# Designing a minibinder for TraA

The target is the plasmid transfer protein TraA from Yinghuangia.

Target sequence: MSHAESGTDRAPLSFWRKSLMTRRSLGNARQILTDPEFLNPESIRTYTNAGRELLRDVSVDLAVGSELLRAVLKEIPVVGSNMPGGSRVRAFTIARHIDIAAEDAKSAAARMAQCYAAFLKHFAPELEAAGHKKPVPKFTFA

Starting binder: SAIDELRDFLTPEDQDAMADVKQKETGGAEAIAEIRELLEGMTEDQILEVAFALADPSLTAGDVLAEARRLA

In silico complex, binder last:
């Protein structure tokens, strides 16, 4: 869980900020995403924003993790191989799955943004008529 | 309004990622590339209308391009 490793040229304050923000963002997003109560447009916005930000942060972290894994694995000699570059090809093959996972998380974040955009588009008349009382059980547009 | 709220919510990173999602769902890499070029010359309101189109699952990349061209 700890982000103890930081770049040698990066300021320690920069490391602490990133670690604190990532940990706080993940905790807050999990609370919002675990048991949502959709009562108004703001609660939908809060939910979709939490999902978007969590998934965007995960995507960035996975992309970095992929590069770190590739760097570690490429230095391990292939047992019984006499092919130069086998370690590099092997490392790429393995780490590529995390690159793809990072891309999938980025796409998922976009879908959270799409969800809120779709809500706004389809409920534009109701949002313009704020104060118009047509009951939706446990949902208000004010 | 809905467009005002989307303006406050949507980031340029969202738009780029939404274009990528549309391409994954429906193909049309050339259409998506042209959409990105058109967006550089659009007003903010036009950009948000394209975002609404990108978010619409019934539209292909080609459909979104047609909408972008109509707006431009």
């Amino acid at each position: 869980m700890s982000h103890a490793e930081s770049g040698t040229d990066r300021a320690p304050l920069s490391f602490w900020r990133k670690s604190l923000m990532t940990r706080r963002s993940l905790g807050n997003a999990r609370q919002i995403l675990t048991d949502p109560e959709f009562l108004n447009p703001e609660s939908i916005r809060t939910y979709t924003n939490a999902g978007r930000e969590l998934l965007r942060d995960v995507s960035v972290d996975l992309a970095v993790g992929s590069e770190l894994l590739r760097a570690v694995l490429k230095e391990i000699p292939v047992v019984g191989s006499n092919m130069p570059g086998g370690s590099r090809v092997r490392a790429f093959t393995i780490a590529r799955h995390i690159d793809i996972a990072a891309e999938d998380a980025k796409s998922a974040a976009a879908r959270m943004a799409q969800c809120y955009a779709a809500f706004l588009k389809h409920f534009a008349p109701e949002l313009e008529a704020a104060g118009h009382k047509k009951p939706v059980p446990k949902f208000t547009f004010a | 309004s809905a467009i005002d709220e989307l303006r406050d919510f949507l980031t340029p990173e969202d738009q780029d990622a939404m274009a990528d999602v549309k391409q994954k769902e429906t193909g049309g890499a050339e259409a998506i590339a042209e959409i990105r070029e058109l967006l550089e010359g659009m007003t903010e309101d036009q950009i948000l209308e394209v975002a609404f189109a990108l978010a619409d699952p019934s539209l292909t990349a080609g459909d979104v391009l047609a909408e972008a061209r109509r707006l431009a």

Every structure and binding effect here is a model's prediction, and none is an experimental finding.

## Helix 2 and the ends of the interface

Our first mutant carries V21H, K24R and A55S. In the binder's helix 2, V21 rests against target S107 and K24 hydrogen-bonds to it, while A55 in helix 4 meets target Q114. Predicted binding is reduced. The model cannot place this mutant reliably, and we cannot separate the substitutions' effects.

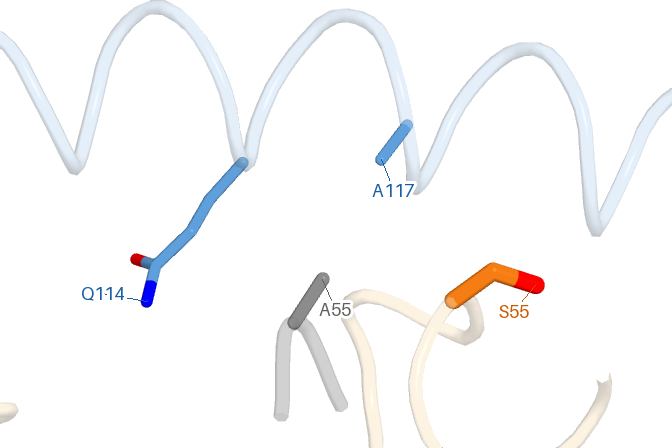
A55S near target Q114 and A117, with the old side chain gray, the new one orange and target residues blue. Dashes in these pictures mark polar contacts in a single prediction; a bond that most other predictions lack is treated as absent in the text.

Next come A2F, L10V and D20M. A2, in helix 1, sits against target L120 and A124; loop residue L10 grazes target R52; D20 has no lasting partner. Predicted affinity decreases, with no dependable pose. Perhaps phenylalanine crowds a spot that fits alanine.

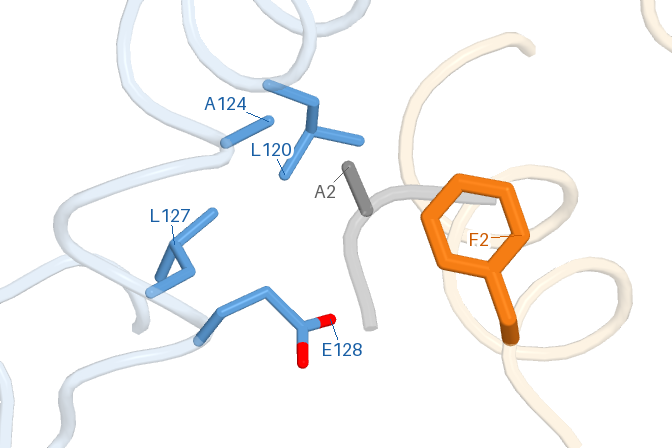
A2F beside target L120, A124, L127 and E128.

Now take S1D with V21A. The terminal serine brushes target E128, and V21 lies against target S107. This pair is expected to hurt, and the placement becomes uncertain. Aspartate may repel E128, or alanine may cover too little surface.

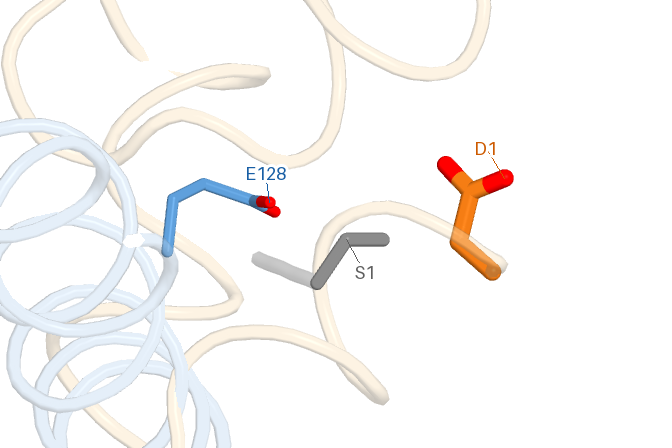
S1D beside target E128.

D16E and A17S change neighbors in helix 2, where D16 makes no consistent contact and A17 just reaches target A110. The mutant is predicted to bind worse. No reliable pose emerges, and such sparse original contacts do not explain why.

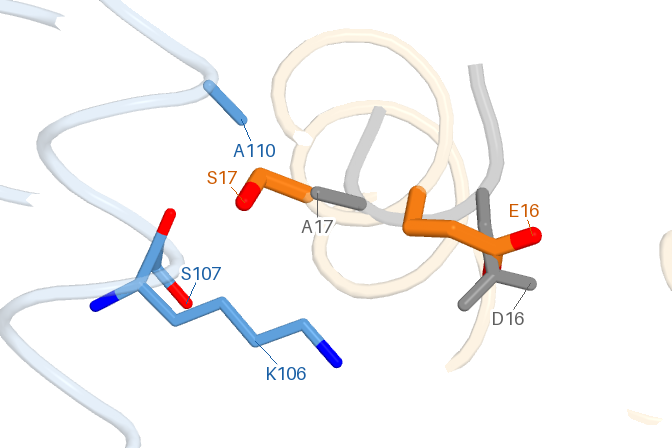
A17S and D16E near target K106, S107 and A110.

## Around the target's arginines and K106

Consider F9D, D14L and K24Q. F9, in helix 1, nestles among target R45, N49, R52, A113 and Y116. D14, in helix 2, forms salt bridges with target R52 and R56, and K24 hydrogen-bonds to target S107. Predicted binding is reduced, and the docking is unresolved. Losing both the aromatic ring and the acid probably costs packing and charge pairing together.

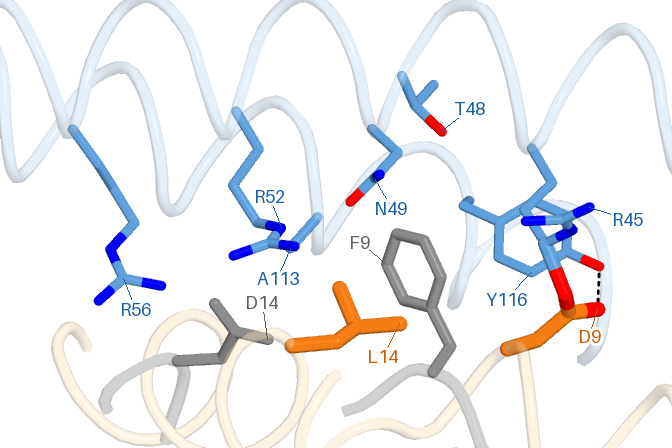
F9D and D14L among target R45, R52, R56, A113 and Y116.

F9S changes that same enclosed phenylalanine, alongside L10M and A17N at positions that skim target R52 and A110, respectively. Predicted affinity decreases. We have no trustworthy pose, but serine seems too small to fill the ring's space.

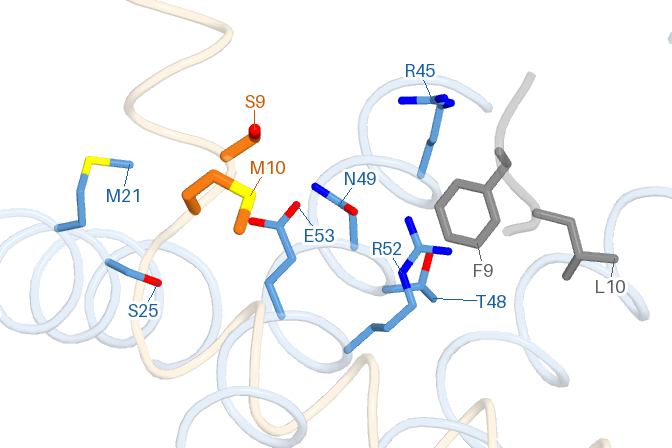
F9S and L10M near target R45, T48, N49 and R52.

Then we have A17D, E25D and M42F. A17 lies at the edge of target A110, E25 in helix 2 pairs with target R111, and loop residue M42 has no regular partner. Predicted binding is greatly improved, and this becomes the parent sequence.

D17 now lies against target K106 and forms a salt bridge with it. D25 keeps the bridge to R111, while F42 remains unengaged. Binder V21 also gains contact with target R111, and binder L54 gains a backbone hydrogen bond to target Q114. The new charge pair is a plausible explanation, since neutral serine and asparagine at 17 appeared in weaker-ranked mutants, but no mutant isolates it.

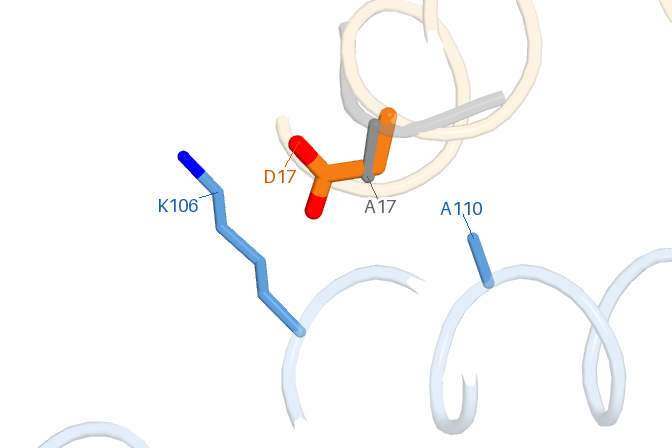
A17D with target K106 and A110.

From this parent, we try F9G and L54M. The F9 pocket now includes target T48, and L54, in helix 4, has its backbone bond to target Q114. Predicted affinity decreases sharply, leaving no credible pose. Glycine would empty the pocket and could loosen helix 1.

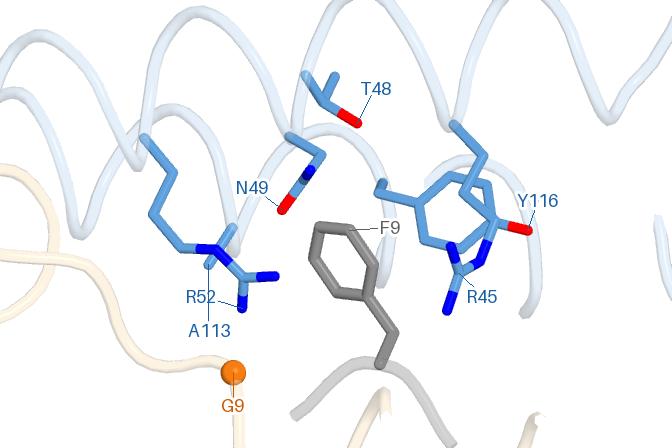
F9G among target R45, T48, N49, R52, A113 and Y116.

F9W puts a larger ring at that site, and M18H replaces a helix 2 methionine resting against target Q114. This mutant is predicted to bind much worse, with no settled placement. Taken with the smaller replacements, it suggests that the pocket fits phenylalanine closely, though M18H could also be responsible.

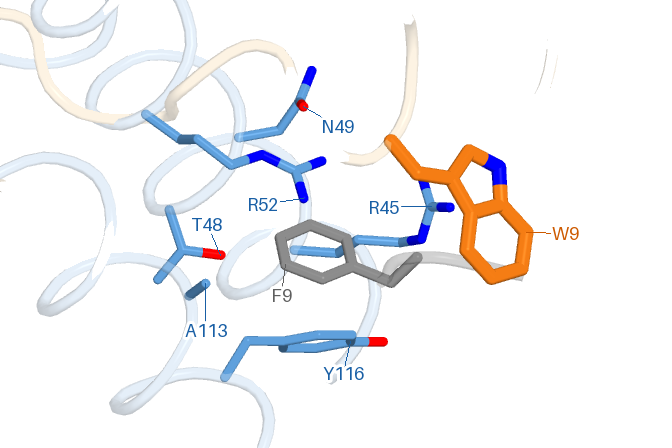
F9W among target R45, T48, N49, R52, A113 and Y116.

Next are V21D and K24L. In the parent sequence, V21 contacts target S107 and R111, and K24 forms a salt bridge with target D104. The substitutions are expected to hurt badly, and the model finds no convincing complex. Leucine cannot make lysine's polar contacts, and aspartate lacks valine's nonpolar surface. Histidine and alanine at 21, and arginine and glutamine at 24, also appeared in setbacks, so shape may matter as well.

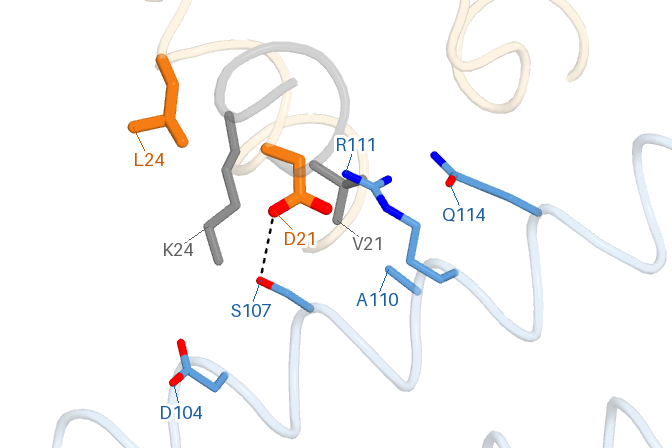
V21D and K24L near target D104, S107 and R111.

## Helices 1 and 4

S1K and D8N alter residues that only graze target E128 and R45, respectively. Predicted binding is reduced. K1 brushes target L127, and N8 makes a backbone hydrogen bond with target R45. Elsewhere, binder D56 gains a salt bridge to target K121, while binder A2 loses target A124. Removing an acid near R45 may be unfavorable, but these mixed changes give no clear explanation.

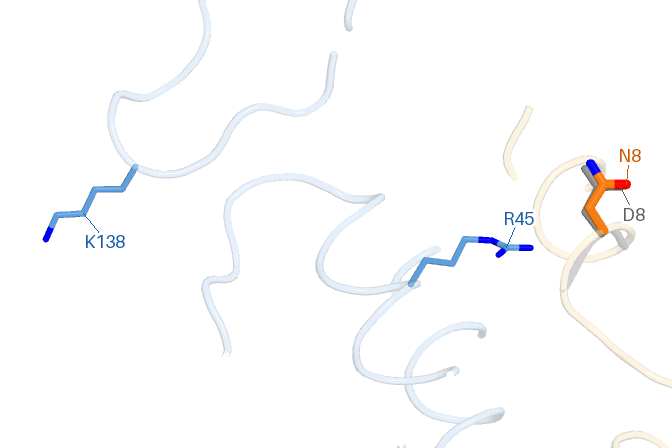
D8N with target R45 and K138.

In helix 4, E49Q changes a residue lightly touching target K121, and L54N changes the one backbone-bonded to target Q114. Predicted affinity decreases steeply, and the binding geometry is uncertain. A backbone bond needs no particular side chain, so leucine may matter by holding the binder's own structure in place.

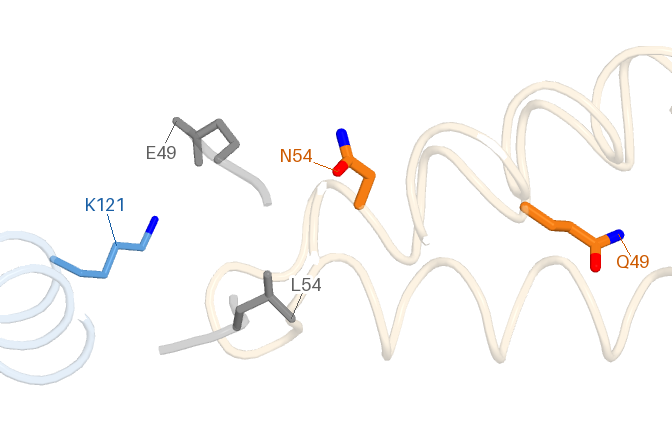
L54N and E49Q near target K121.

Now consider D25Q and F52V. D25 pairs with target R111, and F52, in helix 4, covers target A117, L120 and K121. Predicted binding is strongly reduced, without a reliable pose. Glutamine gives up the charge that glutamate and aspartate both supply, and valine probably leaves this patch underfilled.

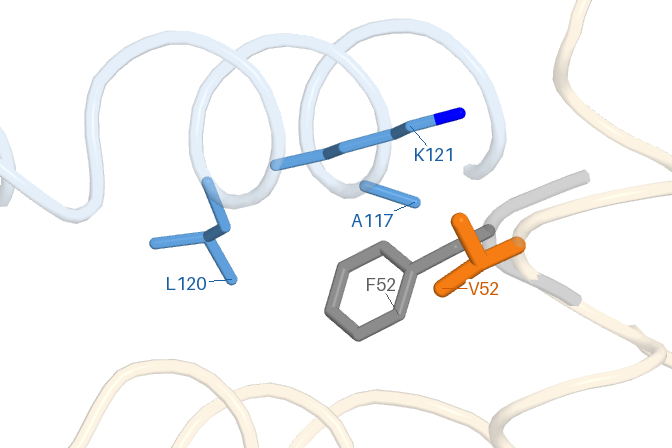
F52V beside target A117, L120 and K121.

## The periphery and helix 1

A19L and Q23E change helix 2 positions with no persistent target contact. The mutant is predicted to bind better and becomes the parent sequence. Neither new residue engages the target, and binder F52 loses its contact with target L120. The contacts do not explain the gain, although an effect on the binder's fold is possible.

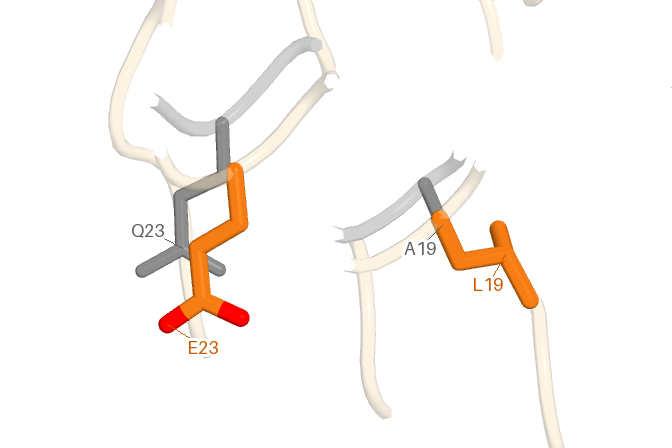
A19L and Q23E, with no target residue close enough to draw.

We then combine E5K and L54G. E5, in helix 1, leans against target L120, and L54 retains its backbone bond to target Q114. Predicted affinity decreases substantially, and no firm pose is found. Lysine may be unwelcome near this basic surface. Glycine may weaken helix 4, although methionine and asparagine at 54 also accompanied large predicted losses.

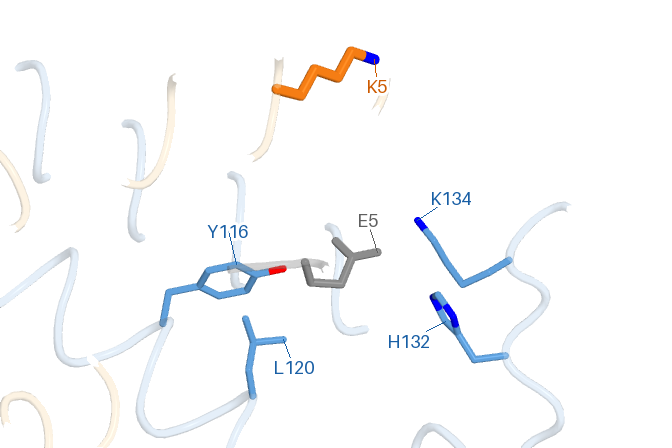
E5K near target Y116, L120, H132 and K134.

Q15L, in helix 2, comes with T60D, in a loop. Neither original residue holds a target contact. Predicted binding is improved, and we carry both forward. The pose shifts, with L15 now against target F15 and W16, while D60 stays unengaged. Binder P12 also meets target F15, and binder R7 and L10 gain backbone hydrogen bonds with target K18. Leucine plausibly offers those aromatic rings a better nonpolar partner than glutamine, though T60D may contribute.

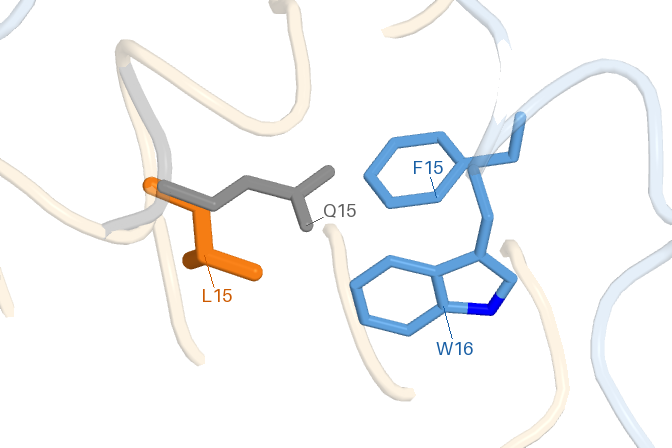
Q15L with target F15 and W16, the old binder overlaid on the new pose.

## What TraA asks of a binder

That mutant is the best overall, predicted to bind far better than the starting binder through a confidently modelled interface. It carries Q15L, A17D, A19L, Q23E, E25D, M42F and T60D.

Final binder: SAIDELRDFLTPEDLDDMLDVKEKDTGGAEAIAEIRELLEGFTEDQILEVAFALADPSLDAGDVLAEARRLA

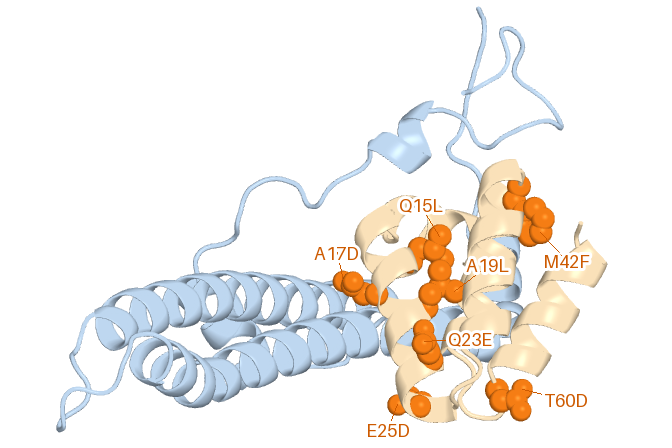
The final complex, with the target pale blue, the binder pale orange and side chains that differ from the start as orange spheres.

The predictions favor phenylalanine at binder position 9, between target R52, A113 and Y116, and at position 52, over target A117 and K121. They favor nonpolar side chains at binder A2 and L6 near target L120, at M18 near target Q114, and at V21 near target S107 and R111. Binder L15, joined by P12 and I47, covers target F15 and W16.

Along helix 2, the predictions favor acids facing the target's basic residues: D14 with R52, D17 with R56 and K106, and D25 with R111. Binder K24 supplies a polar partner for target S107.

Because substitutions always came in groups, the cautions are inferences. The predictions argue against resizing the binder's F9, shrinking F52, neutralizing D14 or D25, and replacing V21, K24 or L54.